Student: One loop at this site carries a phenylalanine, a large greasy ring set between an alanine and an arginine. The target is a DUF2808 domain-containing protein from Cyanobacteriota, possibly just one domain of it.

Its sequence is: MAIAPAPAQAPTAGWKEVRGRGVSVQLPASFEGGDLEGEMPEVLQRLRLLGQDFEPTVRAIETNRSSFLLYAFDRRRGNTGALTNLNVGAAKVPSNLPLATVVDLNIKELPKPFRVVSRQMQGDNQTTILKLESTIEAFRLSQLQYFIRRGNTVYVLTYTTERSEFVAREPVFRQSAATFRSE

The starting minibinder, 65 residues long, is: MKKKEKLKKKLEKQFEEAEKKIKKYRKKNKNGGDGSDYDDLLLFLEIQRLNFYFQQYLFFLLEYF

Computed backbone of the complex, before any changes:
Amino acid sequence: MAIAPAPAQAPTAGWKEVRGRGVSVQLPASFEGGDLEGEMPEVLQRLRLLGQDFEPTVRAIETNRSSFLLYAFDRRRGNTGALTNLNVGAAKVPSNLPLATVVDLNIKELPKPFRVVSRQMQGDNQTTILKLESTIEAFRLSQLQYFIRRGNTVYVLTYTTERSEFVAREPVFRQSAATFRSE
Amino acid sequence: MKKKEKLKKKLEKQFEEAEKKIKKYRKKNKNGGDGSDYDDLLLFLEIQRLNFYFQQYLFFLLEYF
């Protein structure tokens, strides 16, 4: 029984609301982020303060800002130095296409290094949760993806961290995803 | 040339290829105009592919540079 909690109106202690374009999610207070279309300079400035090595990352975000409704990253880098982050995207889907089929198509098109670790459906097929893993040489990352259907729109929340950090972070990611709101 | 630098270029090329596909699909979809719903799905899938390559590129940069 994975029932979405009541709409989150006040953040959990030690958490904050992060607002994107037409969406919001709660995250621990150490995360920073927002709407890349409206708050781009402030978000990118905070990424640059993490160090010069993030300039290519800032450029990639700038180039693709219209593809994401929300981007957030944890300022506290974990024991691995990884930059744990969340992005939110959305797309219209044909009205008669089941969410399961959208997810099937997404899985079929995954890049080769990625594999699905688990797939879980919730809420009358309105939410699907994927755990993904990828390894290229020494780089090991894990993702928790929520595919959330709202009418003819599918929102995809993608939480990414280093694989060794995933067990500890997964409960936080799931709690965060349960606070997701679309407008 | 070093193996790490070759991998960096490979990841950059994959990321750039995904960006080109997204631009192509956006032009086809008239930048958010309502073409067919199926064209919107195709754009969505390419954006998801970009997201996967973006994360690989980000983690590569954190480990190497």
């Amino acid at each position: 029984m994975a029932i979405a909690p009541a709409p989150a109106q006040a953040p959990t202690a030690g958490w904050k609301e992060v607002r994107g374009r037409g969406v919001s999610v709660q995250l621990p207070a150490s995360f920073e982020g927002g709407d890349l279309e409206g708050e781009m300079p402030e978000v990118l400035q905070r990424l640059r303060l993490l160090g010069q090595d993030f300039e290519p990352t800032v450029r990639a975000i700038e180039t693709n800002r219209s593809s994401f409704l929300l981007y957030a990253f944890d300022r506290r880098r974990g024991n691995t130095g990884a930059l744990t982050n969340l992005n939110v995207g959305a797309a219209k889907v044909p009205s008669n296409l089941p969410l399961a089929t959208v997810v099937d198509l997404n899985i079929k098109e995954l890049p080769k290094p990625f594999r699905v670790v688990s797939r879980q459906m919730q809420g009358d097929n309105q939410t699907t949760i994927l755990k993904l893993e990828s390894t290229i040489e020494a780089f090991r990352l894990s993702q928790l993806q929520y595919f959330i259907r709202r009418g003819n729109t599918v929102y995809v929340l993608t939480y990414t961290t280093e694989r060794s950090e995933f067990v500890a972070r997964e409960p936080v990611f799931r709690q965060s995803a349960a606070t997701f709101r679309s407008e | 040339m070093k193996k790490k630098e070759k991998l960096k270029k490979k990841l950059e090329k994959q990321f750039e290829e995904a960006e080109k596909k997204i631009k192509k699909y956006r032009k086809k979809n008239k930048n958010g105009g309502d073409g067919s719903d199926y064209d919107d799905l195709l754009l969505f899938l390419e954006i998801q592919r970009l997201n996967f390559y973006f994360q690989q590129y980000l983690f590569f940069l954190l480990e190497y540079f």

Tutor: That ring is the target's F139. Every structure and binding effect we discuss comes from computation, not from measurement. Each candidate makes swaps in the best design so far and is compared with it.

Student: Is it correct to say that Y64L, in the binder's second helix, outperforms the starting design?

Tutor: No, predicted binding is on par. Neither version settles into a reliable position on the target, so I cannot say what trading the ring for leucine does at the interface. The starting design stays.

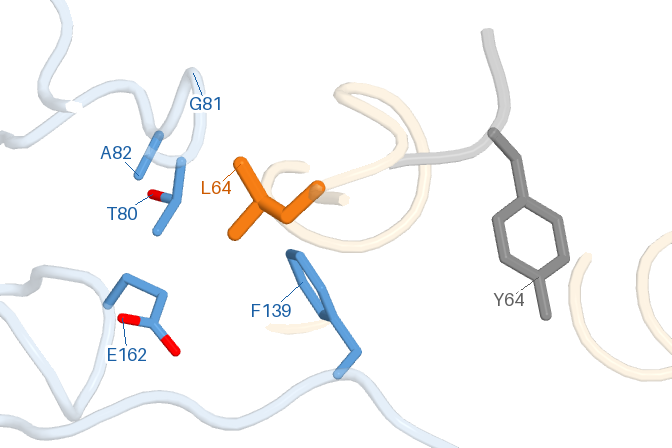
Y64L near target A82 and F139, with the old binder laid onto the new pose, the old side chain gray, the new one orange and target residues blue. Each close-up shows one of several predicted models, with close polar atoms joined by dashes; the text goes by what most predictions agree on, which may be fewer bonds.

Student: Is R49W an improvement or a regression?

Tutor: A predicted regression. A flexible positive side chain in the second helix becomes a bulky aromatic one, but the placement remains too uncertain for contacts to explain the loss. We keep arginine.

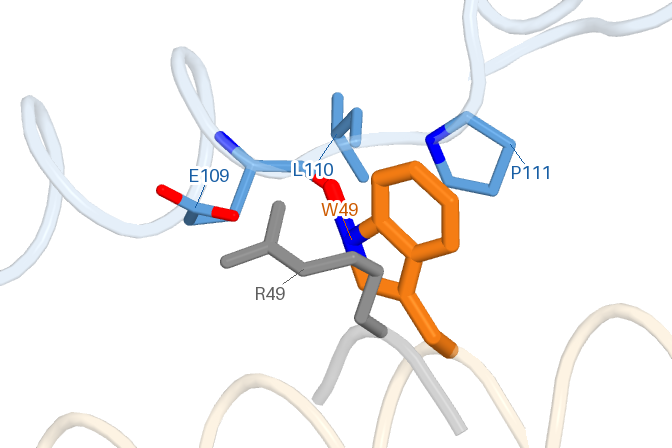
R49W with target E109, L110 and P111.

Student: What happens to binding with R49Y/L58V?

Tutor: It probably deteriorates. Position 49 again loses its charge for a ring, while 58, in the same helix, gets smaller. With no trustworthy pose and two swaps at once, I cannot assign blame. Neither is kept.

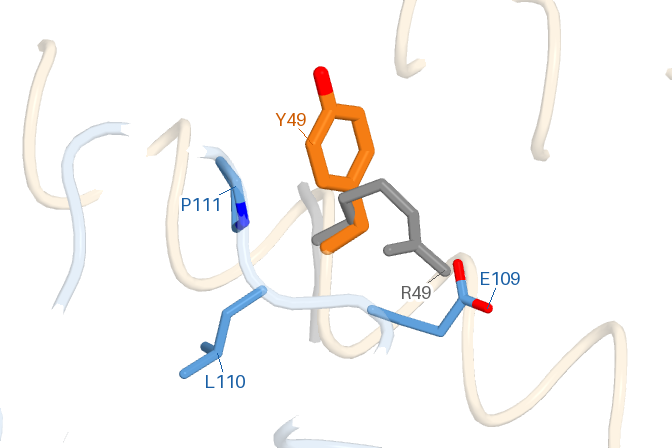
R49Y with target E109, L110 and P111.

Student: Does F59Q make the binder stick better?

Tutor: Yes, it improves predicted binding, and a defined pose emerges. The glutamine, in the second helix, hydrogen-bonds to the backbone of target L83 and lies against L83, F139 and L141. Phenylalanine's side chain cannot make that bond, so I infer that a polar tip helps locate the helix among these greasy residues. This becomes the best design so far.

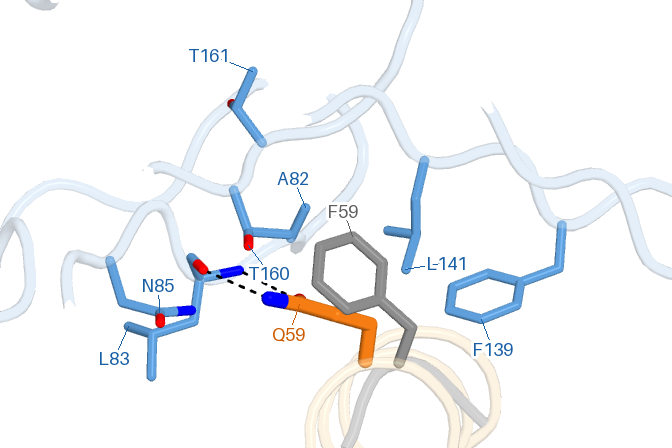
F59Q with target L83, F139 and L141.

Student: Tell me if F52Y/Q56L compromises binding.

Tutor: It doesn't; predicted binding is far stronger. Midway along the second helix, the binder's F52 sat among target L110, P111, F114, L132 and Q143. Tyrosine keeps all but Q143 and adds hydrogen bonds to target N106 and Q145, suiting a greasy pocket with a polar edge. At 56, leucine retains glutamine's contact with target F114 but gives up its hydrogen bond to S134.

Contacts shift elsewhere too: binder L41 now reaches target P94 and L97, while a close approach of like charges, binder E46 and target E109, disappears. The hydroxyl is a tempting explanation, but neither swap is isolated. Both carry forward.

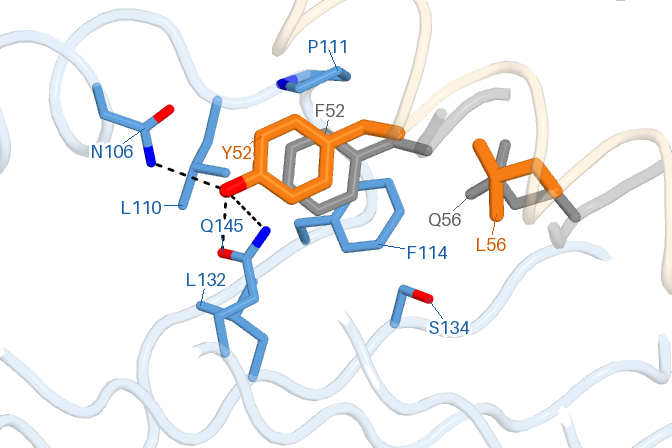
F52Y/Q56L with target N106, F114, S134 and Q145.

Student: Quick sanity check on L58I: gain, loss, or wash?

Tutor: A predicted gain. Leucine at this second-helix position touched target T57 and L83. Isoleucine keeps only T57, while the neighbouring binder Q59 picks up L83 and binder F60 moves from target F139 to I136 and E137. Branching closer to the backbone may seat the helix better, though the contacts don't settle it. I58 is kept.

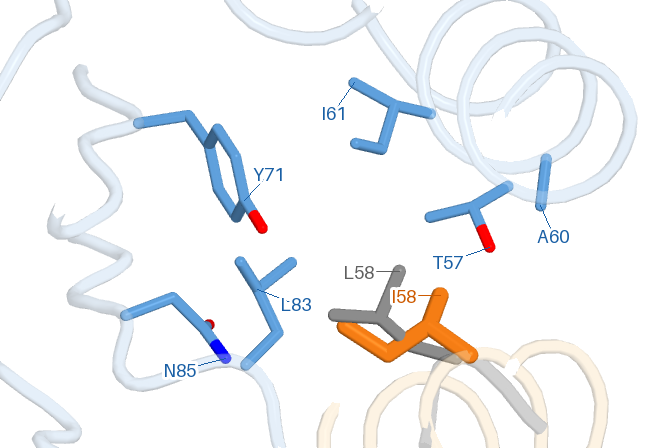
L58I with target T57, Y71 and L83.

Student: Would it be correct to say that E19L/I22V outperforms the best design so far?

Tutor: Correct, it is predicted to bind better. Both swaps are in the first helix. Glutamate at 19 only grazed target T63 and N64, whereas leucine rests against both, plausibly covering them without bringing a charge along. Position 22 has no lasting target contact with either side chain. Binder F54 also gains target N64, while binder F60 leaves I136 and E137. The contacts point toward L19 without isolating it, and both swaps carry forward.

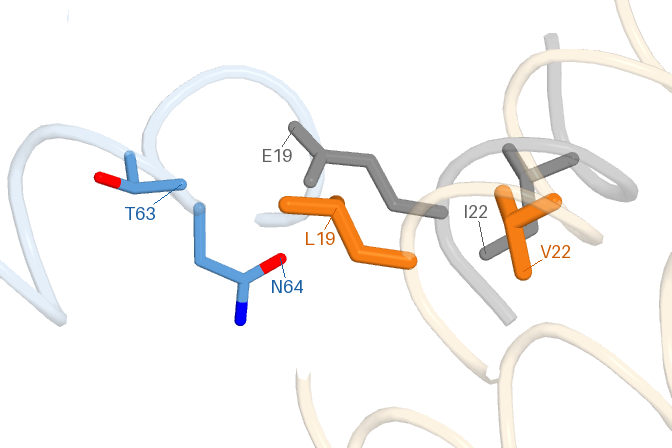
E19L/I22V with target T63 and N64.

Student: Is L50E/L62A an improvement or a regression?

Tutor: Neither; it is predicted to perform on par. In the second helix, glutamate at 50 replaces leucine's nonpolar contact with target N64 by a hydrogen bond. Alanine at 62 still touches target F54, loses L83, and hydrogen-bonds through its backbone to target R77. The new polar contacts may offset the lost packing. Both leucines stay.

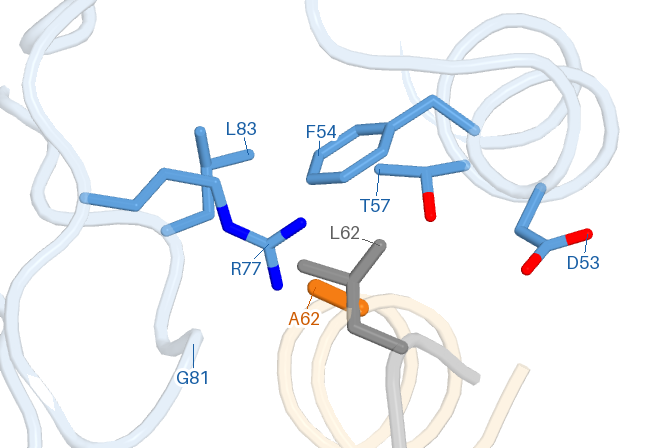
L62A with target F54, R77 and L83.

Student: What happens when the binder carries Q55T/L56Q?

Tutor: Binding probably stays level. Binder Q55 hydrogen-bonded to target N85 and touched T160; the shorter threonine bonds to Q143 instead. Glutamine back at 56 keeps target F114, adds I136 and recovers the bond to S134. This stretch of the second helix seems to have alternative polar partners, although one swap could mask the other. Neither is adopted.

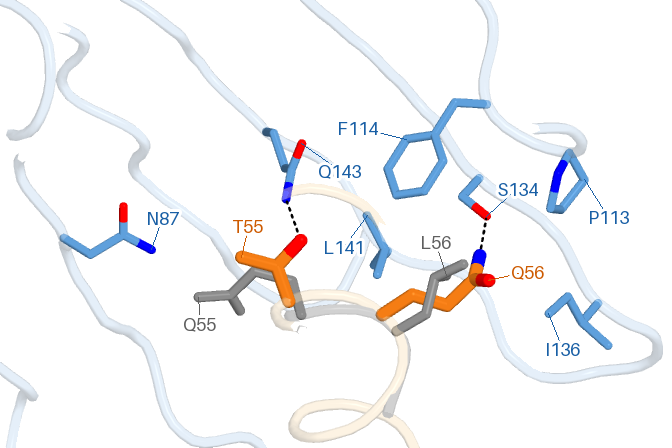
Q55T/L56Q with target F114, S134, I136 and Q143.

Student: Does I58Y help the binder hold the target?

Tutor: No, it makes predicted binding worse. Tyrosine keeps isoleucine's contact with target T57, adds L83 and hydrogen-bonds to Y71. But binder F54, a helical turn away, loses target N64 and Y71. I infer that the large ring crowds its neighbour, so a new hydrogen bond need not pay off. Isoleucine stays.

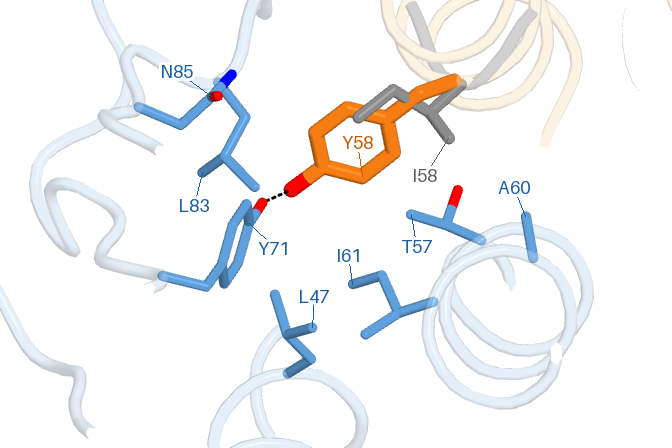
I58Y with target T57, Y71 and L83.

Student: Tell me whether L41A/L50V compromises binding.

Tutor: Yes, binding is predicted to suffer. Early in the second helix, L41 nestled against target P94, L97 and L105, and alanine holds none of them. Valine at 50 only brushes target N64, which leucine rested against. Binder F44 also loses target V156, and binder L45 loses N106. Shortening both side chains probably leaves too much surface uncovered, though their shares are unknown. Both swaps are dropped.

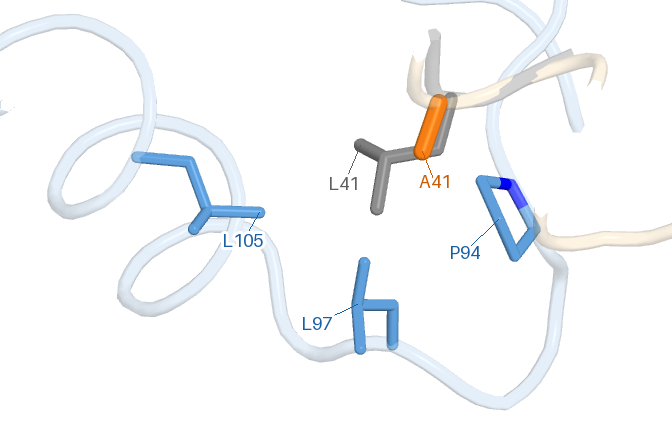
L41A with target P94, L97 and L105.

Student: L11G/E63S: gain, loss, or wash?

Tutor: A wash, by prediction. Glycine in the first helix gives up leucine's contact with target I136, but binder F60 now touches that residue, perhaps compensating. Near the end of the second helix, serine meets target F139 as glutamate did, suggesting the charge is dispensable there. The best design so far is unchanged.

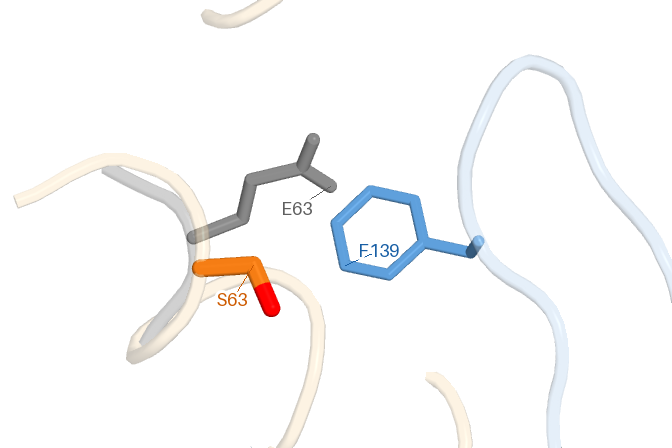
E63S with target F139.

Student: Is it correct to say that F15W outperforms the best design so far?

Tutor: No, expected binding is on par. Phenylalanine in the first helix leaned on target N64. Tryptophan hydrogen-bonds to it, as its ring NH allows, and reaches A60 and T63. Meanwhile binder L19 loses target N64 and binder F54 loses Y71, so the larger ring seems to redistribute contact without a net benefit. F15 stays.

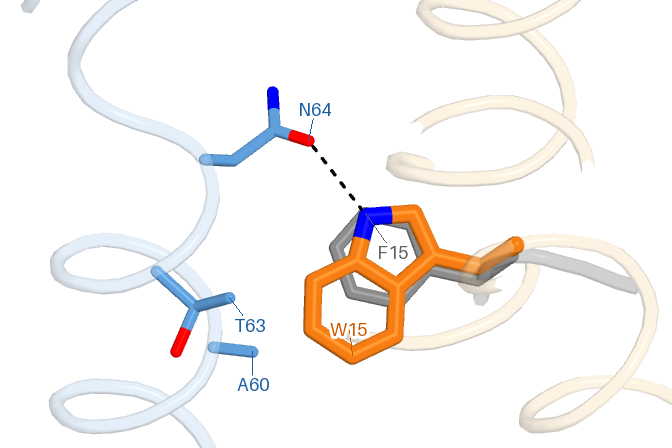
F15W with target A60, T63 and N64.

Student: Is L56Y/Q59H an improvement or a regression?

Tutor: A predicted regression. Tyrosine at 56 leaves target F114 for P113 and I136, and binder L7 and L11 both lose I136. Histidine at 59 preserves the bond to target L83's backbone and the contacts with F139 and L141, but rests against A82 instead of L83. Tyrosine may be displacing the first helix, though histidine could contribute to the loss. Neither is kept.

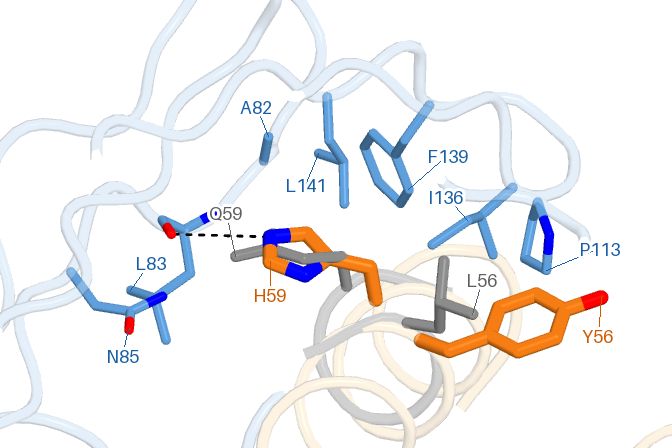
L56Y/Q59H with target L83, P113, I136 and F139.

Student: What happens to binding with F60Y?

Tutor: It probably stays level. Either ring, late in the second helix, lies against target F139, and the added hydroxyl finds no hydrogen-bond partner on the target. We keep phenylalanine.

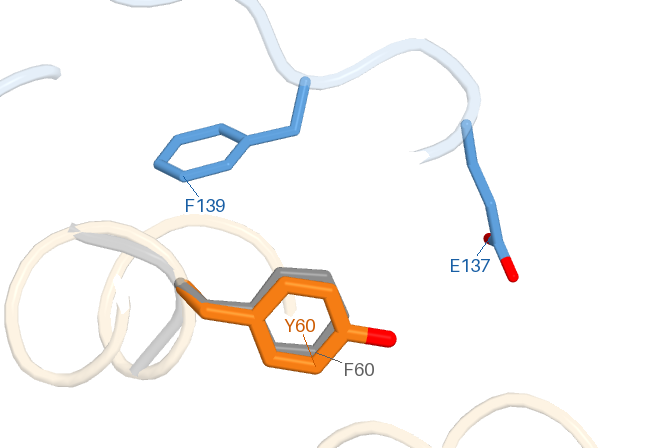
F60Y with target E137 and F139.

Student: Does F15W/Y57K make the binder stick better?

Tutor: No, predicted binding is worse. Tryptophan again hydrogen-bonds to target N64 and touches T63, while binder L19 now loses both. In the second helix, lysine at 57 meets target A60 as tyrosine did. Since F15W alone was level, suspicion falls on Y57K, at least in this pairing: a charged, flexible chain may cover a small nonpolar residue less well than a ring. Both are set aside.

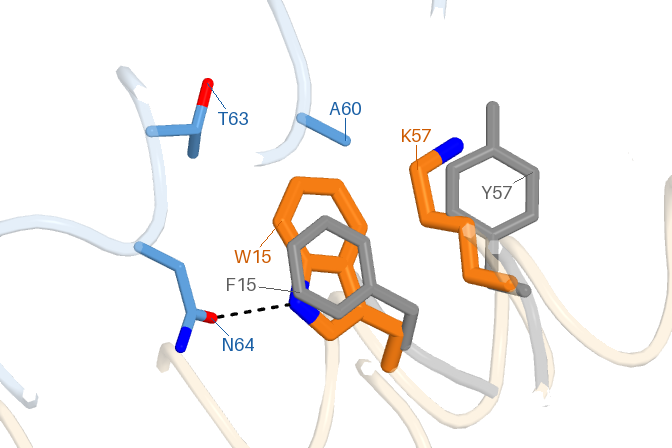
F15W/Y57K with target A60, T63 and N64.

Student: Tell me if Q59R/F60P compromises binding.

Tutor: Yes, it is predicted to be far weaker. Arginine at 59 still touches target F139 and L141, but loses L83, including the backbone hydrogen bond, and lies against the likewise positive R140. Proline at 60 keeps contact with target F139, yet lacks the backbone NH a helix relies on and may distort it. Either could do the damage, and neither is kept.

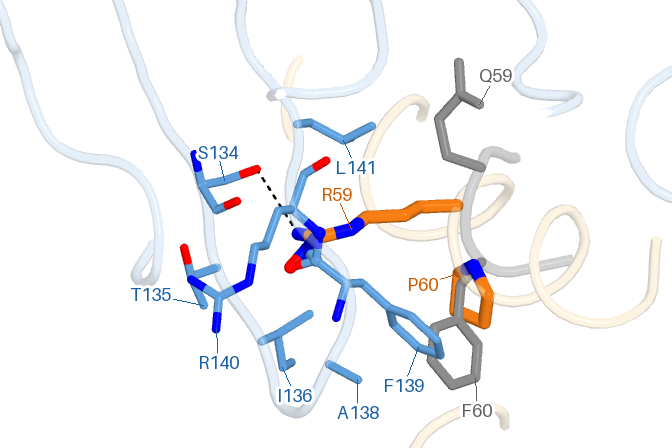
Q59R/F60P with target F139, R140 and L141.

Student: Which design comes out best overall?

Tutor: The one carrying E19L/I22V/F52Y/Q56L/L58I/F59Q. Its predicted binding is far better than the start's, and its modelled interface is confident.

Its sequence is: MKKKEKLKKKLEKQFEEALKKVKKYRKKNKNGGDGSDYDDLLLFLEIQRLNYYFQLYIQFLLEYF

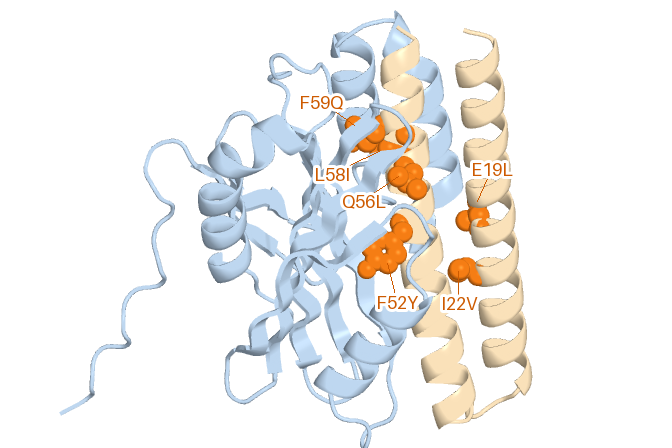
The whole final complex, with the target pale blue, the binder pale orange and side chains that differ from the start as orange spheres.

Student: So what does this target want from a binder?

Tutor: The predictions favor a long helix with nonpolar side chains and well-placed polar tips. Binder Q59 offers a neutral hydrogen bond to the backbone of target L83, beside F139. Y52 fills the pocket around target L110 and F114 while bonding to N106 and Q145. Position 58 favors isoleucine over leucine or tyrosine.

Binder L41 covers target P94, L97 and L105, and L19 rests on T63 and N64, though both changed only alongside other swaps. Three unvaried binder residues also carry the modelled interface: F44 in the greasy patch around target V102 and F147, F54 against target I61, F68 and Y71, and N51 bonding to target N87 and T158. There is latitude for another ring at binder positions 15 and 60.

The predictions argue against tyrosine at 58, shrinking 41 and 50 together, and the pairs L56Y/Q59H, F15W/Y57K and especially Q59R/F60P. Rings at 49 also fared worse, though before any pose was established. Above all, they favor side chains that add contact without costing their neighbours theirs.